Client: The target is an SH3 domain-containing protein from Streptomyces, possibly just one domain of it: MGMRQMKRKAGAVLVATALLTGVSGFAAASSAQAAEAATCWGTNVTNNSSLETTMKGTYNLKVGVGTVCGNVRSVSTGSTFYVWCGAINPDSGVLWFLGRVKGDPTSKIGYMSSDNLNYVSGTWSYC

The starting nanobody, numbered sequentially, is: QVQLQESGGGLVQAGESLRLSCAASGGTSSIGASGWFRQAPGKEREFVASIFGYGGNTYAMDFVKGRFTISRDNSKNTLYLQMNSLKPEDTAVYYCAASDSLSMSFKTKPRDYWGQGTQVTVSS

A model of the two together, with the target as the first chain:
Amino acid sequence: MGMRQMKRKAGAVLVATALLTGVSGFAAASSAQAAEAATCWGTNVTNNSSLETTMKGTYNLKVGVGTVCGNVRSVSTGSTFYVWCGAINPDSGVLWFLGRVKGDPTSKIGYMSSDNLNYVSGTWSYC
Amino acid sequence: QVQLQESGGGLVQAGESLRLSCAASGGTSSIGASGWFRQAPGKEREFVASIFGYGGNTYAMDFVKGRFTISRDNSKNTLYLQMNSLKPEDTAVYYCAASDSLSMSFKTKPRDYWGQGTQVTVSS
């Protein structure tokens, strides 16, 4: 089952700074060049890992594999993140983990970039 | 503090093999992921393969998959790239890289540690 793509509209807000120059519609082509919408990637959901981590800082748990993806919720520095499985963002090469925050009463799962995590124990497997 | 030193590059004929080594020293306990990039003349440095922290999983780009194998000997703090079935388009300077993250992104980052590179030349 592997990676599947969850298309997201990106960039509508990202173009706002180009609009501040607000003169001719022809002059902004280079800076507002059809921003290649970054893709929000998805995975199958499986829990095959024992990796435990903590948050390096305060970051958002994501609905998919990528910074362009929507937010589930903010996760505070030092929170424990239990990893269910990992996936590589095929655009950036960054490893993301699907998992859950320890003690979160909502029990919501989501994706966190491995760049945001400190190792505590265990190992991980691909989703 | 982390220092990386590549070796094992050289001139080979197409179809032959080379094994690159990257010895790490200084502060190596902070290394999470490590990997290999390469830069051909006139081109941007490109990601080749990495080995992730904790679990030993690896990733390699499609253009080398099946031909190159990344591995690590933790007792020697040494990363390897076994390159088989070499082609002229594999000619490049190969760079070892290390990160304090669990993964190595495809794009180079300012906080990554780098070796000075080793030349690999594949003649037809």

Consultant: All structures and binding effects here are predictions, and none of these binders has been made or tested.

Client: What do the binder mutations N57K and F106Y do?

Consultant: N57, in CDR2, lies against target W124 and Y126 and hydrogen-bonds to the W124 backbone. F106, in CDR3, covers the target's D91–G93 stretch, with a backbone hydrogen bond to S92. Predicted binding is essentially unchanged, so neither mutation is kept. K57 retains only the W124 packing, while Y106 preserves its predecessor's contacts, probably because it offers a similar ring.

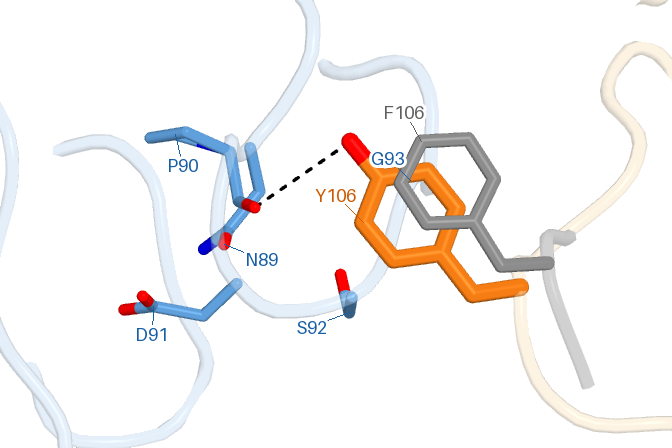
F106Y beside target N89–G93, with the old side chain gray, the new one orange and target residues blue. Dashes in these pictures mark polar contacts in a single prediction; only those that persist from model to model count as bonds in the text.

Client: What about Y59R in CDR2?

Consultant: Y59 only grazes target I88 and Y126. The modelled interface deteriorates. Arginine meets I88 and hydrogen-bonds to the G93 backbone, but binder T58 loses its backbone bond to target Y126, and binder F106 leaves target D91. Those losses may outweigh the additions.

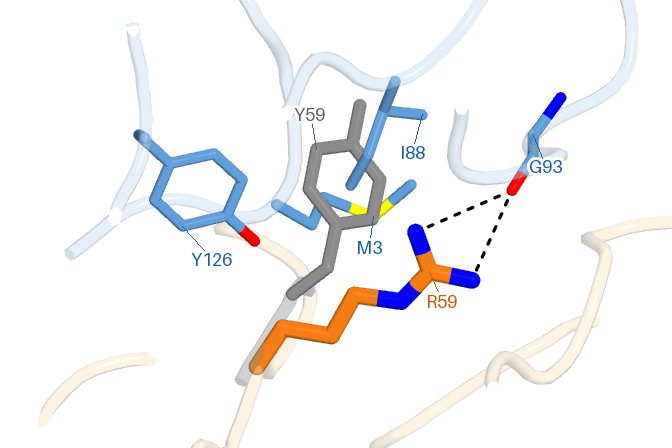
Y59R with target M3, I88, G93 and Y126.

Client: And F106D?

Consultant: This replaces the ring covering target D91–G93, and the design is predicted to bind more weakly. No reliable pose emerges. Aspartate offers little packing surface and may be repelled by D91.

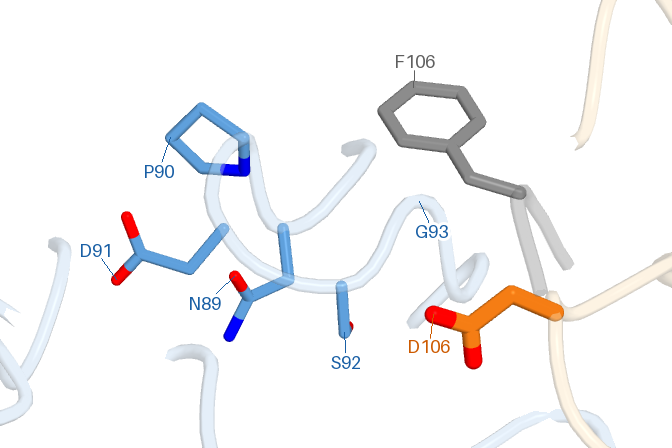
F106D beside target N89–G93.

Client: How do F52K and G55Q fare together?

Consultant: In CDR2, F52 nestles against target I88, L95 and W124, while G55 brushes T123. The predicted loss is large, and the binder's placement becomes uncertain. Burying a charge in that hydrophobic patch is a plausible cause, though G55Q could contribute.

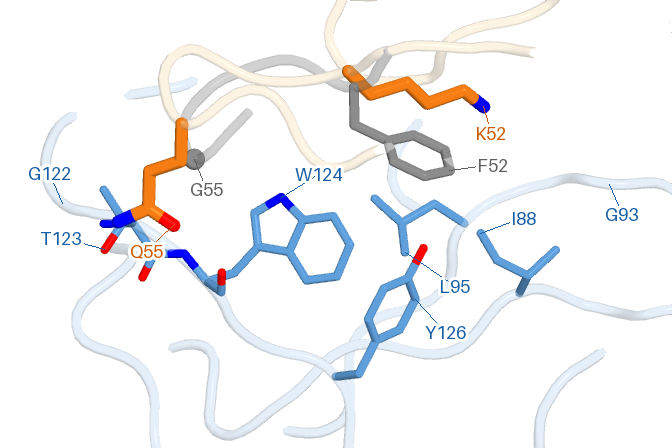
F52K and G55Q overlaid on the earlier pose, near target I88, L95, T123 and W124.

Client: What happens with Y54D?

Consultant: Y54, also in CDR2, rests on target Y119 and makes a backbone hydrogen bond to W124. The modelled interaction gets much weaker, with no dependable pose. Aspartate may be unwelcome here, though the contacts cannot show why.

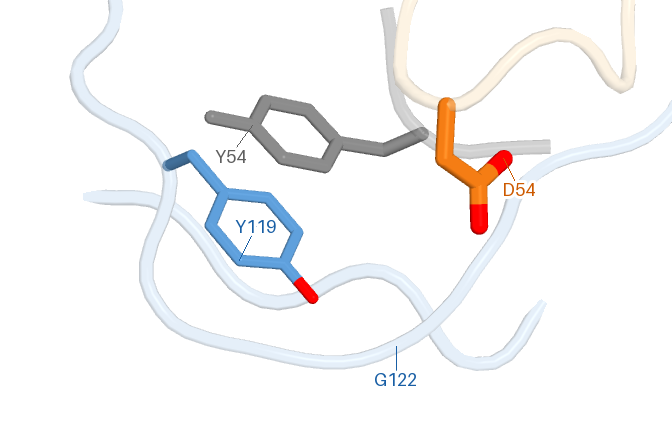
Y54D overlaid on the earlier pose, near target Y119 and G122.

Client: And K107N in CDR3?

Consultant: K107 just skims target S92. Predicted binding stays about level. Asparagine makes the same marginal contact, suggesting that this side chain contributes little. The starting sequence remains the working design.

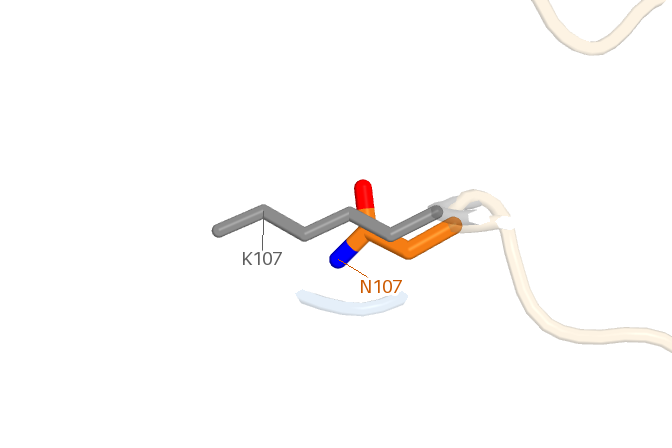
K107N, with no target residue close enough to draw.

Client: What does S101L do?

Consultant: S101, in CDR3, hydrogen-bonds to target D115. Predicted binding is sharply reduced, and no convincing pose forms. A branched hydrophobic side chain may fit poorly beside that charged residue.

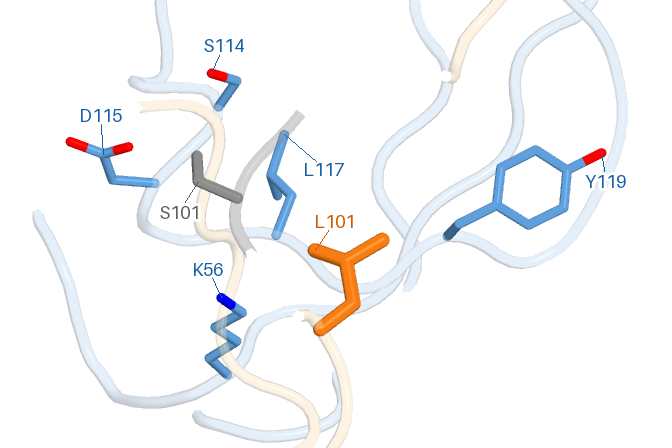
S101L overlaid on the earlier pose, near target K56, S114 and D115.

Client: What about F52L with S101I?

Consultant: These replace the ring against target I88, L95 and W124 and the serine bonded to D115. The modelled interface deteriorates severely, leaving the pose unresolved. Leucine may underfill the hydrophobic patch, and isoleucine may share the problem of S101L, but their effects cannot be separated.

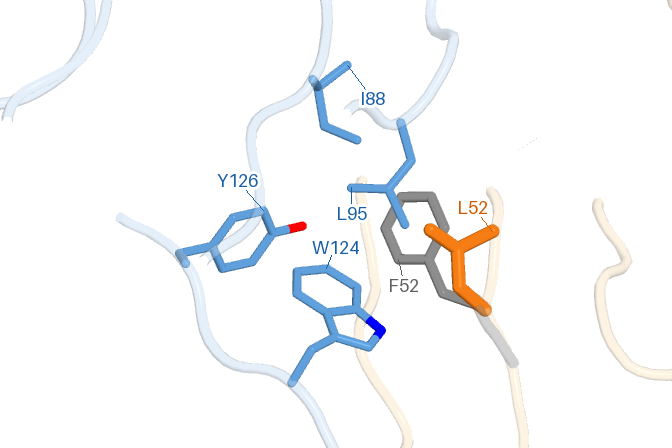
F52L overlaid on the earlier pose, with target I88, L95, W124 and Y126.

Client: And N57W?

Consultant: N57 sits against target W124 and Y126, bonded to the W124 backbone. The design is predicted to bind far more weakly and has no trustworthy pose. Since the lysine design gives up that bond without a net penalty, tryptophan's bulk is the likelier problem.

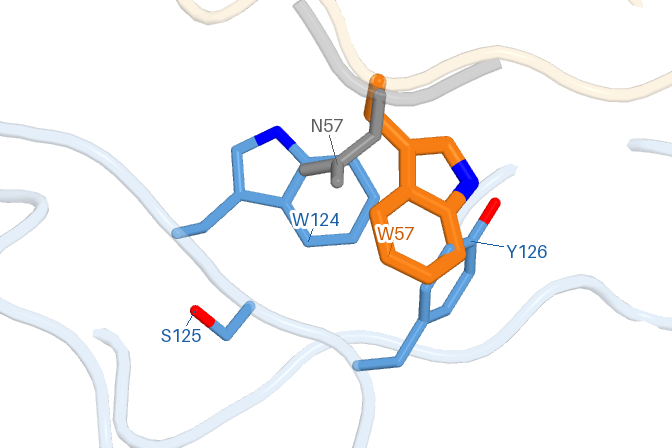
N57W overlaid on the earlier pose, beside target W124–Y126.

Client: How about S103H and P110K, both in CDR3?

Consultant: S103 touches target L95 and hydrogen-bonds to its backbone and to S114. P110 has no consistent target contact. There is a predicted gain, and this becomes the working design. H103 keeps the S114 bond and lies against V94 and L95, although the L95 backbone bond goes, as does binder S101's bond to target D115. K110 makes no lasting contact. The histidine's broader packing may help, but an indirect effect of P110K is also possible.

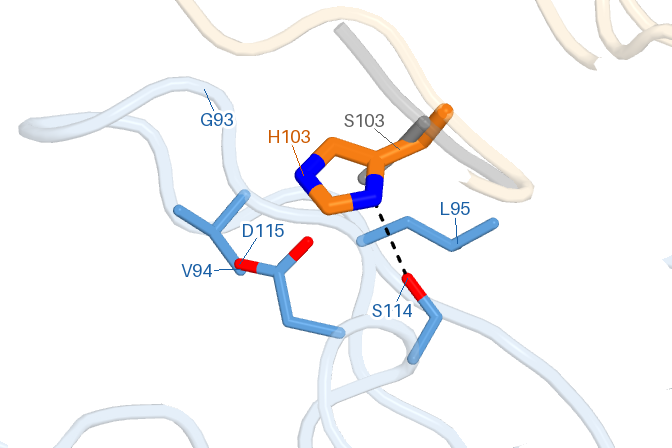
S103H with target G93–L95, S114 and D115.

Client: From there, what does Y54K do?

Consultant: Y54 still leans on target Y119. The modelled interaction gets stronger, so K54 joins the working design. The lysine has no stable target contact, but binder F52 now reaches target F97, while binder H103 bonds to the backbone of target G93 and binder S105 settles against that glycine. Removing the ring may let the loops seat better. The contrast with Y54D hints that charge matters, although the backgrounds differ.

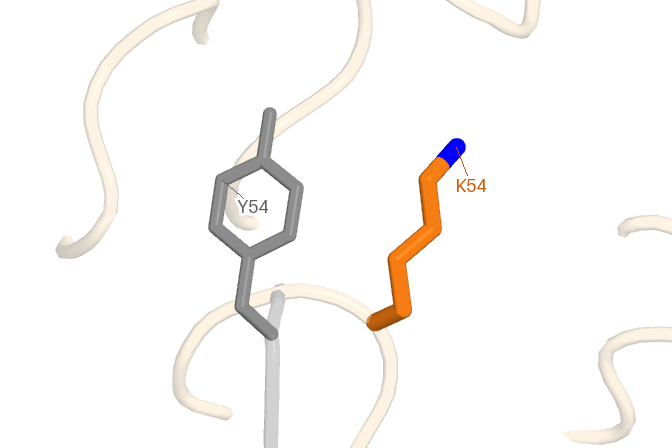
Y54K with the old binder overlaid on the new pose and no target residue close enough to draw.

Client: What about N57Q with F106H?

Consultant: N57 now touches only target W124, and F106 still covers D91–G93. Predicted binding is reduced. Q57 adds contact with Y126, but H106 disengages and the binder shifts, with its F52 trading target L95 and F97 for Y119 and T123. Losing the phenylalanine anchor at 106 is a plausible cause, though neither mutation is isolated.

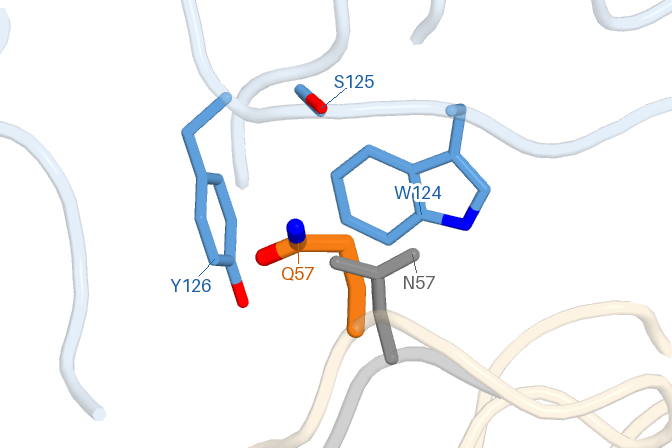
N57Q beside target W124–Y126.

Client: And H103Y with F106Q?

Consultant: H103 now contacts target I88, V94 and L95 and bonds to the G93 backbone, next to where F106 covers D91–G93. A large predicted loss follows, without a credible pose. Tyrosine may crowd its site, glutamine may fail to replace the ring, or both.

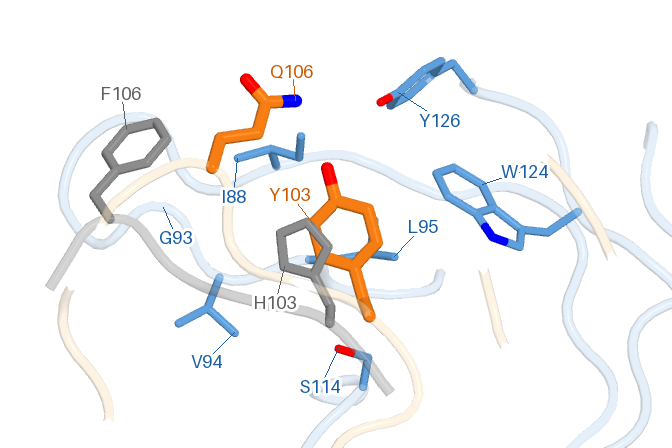
H103Y and F106Q with target residues including I88, G93, V94 and L95.

Client: What does G32Y in CDR1 do?

Consultant: G32 has no regular contact with the target. The modelled interaction becomes much weaker. Tyrosine reaches target Y119, but the pose moves: binder F52 loses target F97, and binder H103 loses target I88 and its G93 bond. Despite new contacts with target S114 and Y119, the added bulk seems to push the binder out of its better fit.

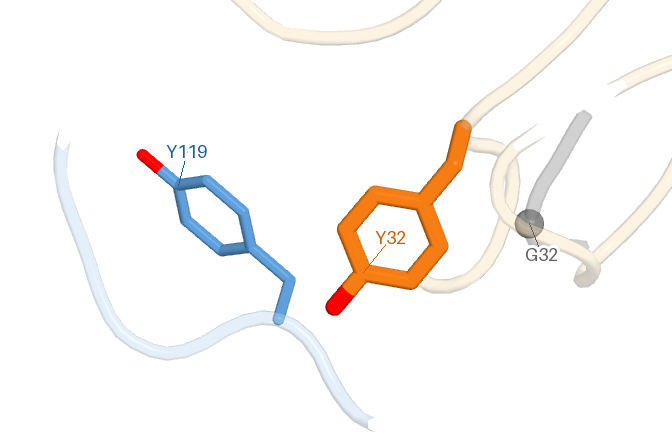
G32Y beside target Y119.

Client: And S101R?

Consultant: S101 now only brushes target K56 and D115. The design is predicted to bind more tightly and becomes the working design. The contacts do not explain this: arginine hardly meets D115, while binder L102 loses target Y119, H103 loses its bond to G93, and K109 loses its salt bridge to D115. General attraction toward the acidic D115 is one possibility.

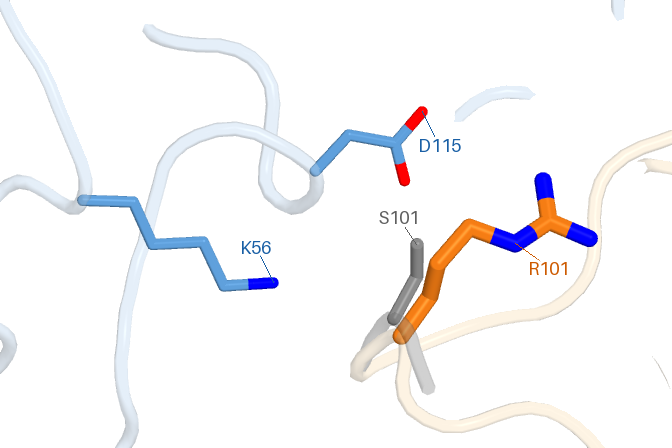
S101R with target K56 and D115.

Client: What about F52M with Y59L?

Consultant: F52 sits against target L95, F97 and W124, and Y59 now lies on M3 and I88. Predicted binding falls steeply, and the pose is uncertain. Both replacements are hydrophobic, so flat aromatic shape may matter at one or both sites.

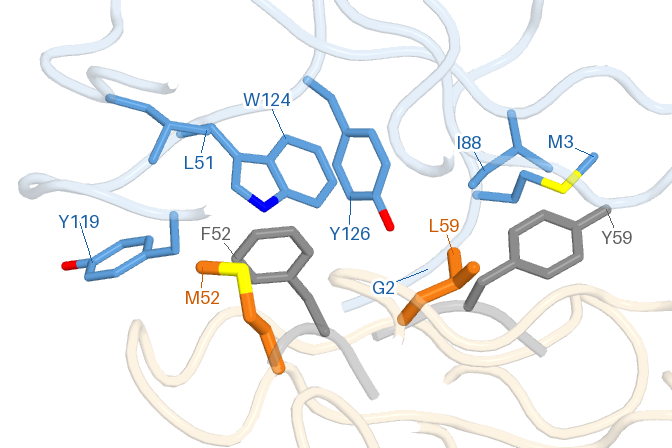
F52M and Y59L with target residues including M3, I88 and W124.

Client: Which design comes out best overall?

Consultant: The one carrying Y54K, S101R, S103H and P110K, with a large predicted gain over the start and a confidently modelled interface: QVQLQESGGGLVQAGESLRLSCAASGGTSSIGASGWFRQAPGKEREFVASIFGKGGNTYAMDFVKGRFTISRDNSKNTLYLQMNSLKPEDTAVYYCAASDRLHMSFKTKKRDYWGQGTQVTVSS

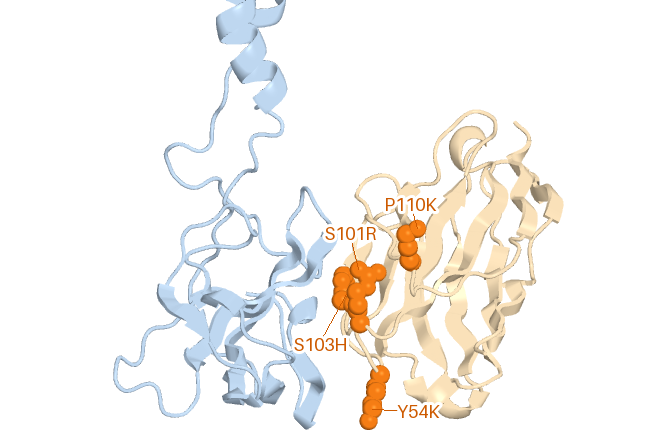
The final complex, with the target pale blue, the binder pale orange and the side chains that differ from the start as orange spheres.

Client: So what does this target want from a binder?

Consultant: The predictions favor aromatic rings at binder position 52, against target L95, F97 and W124; at 59, against M3 and I88; and at 106, over D91–G93, where tyrosine also appears acceptable. The case for F52 rests on paired mutations only. Backbone hydrogen bonds from binder T58 to target Y126 and from F106 to S92 support this packing, along with binder N57 on target W124, L102 on L117, H103 on L95 and S105 on G93 and V94.

They also favor lysine at binder position 54 and arginine at 101, though neither forms a firm contact. They disfavor bulky rings at 32 and 57, aspartate at 54 and 106, arginine at 59 and leucine at 101. A new contact seems worth little if it unseats the CDR2 and CDR3 anchors.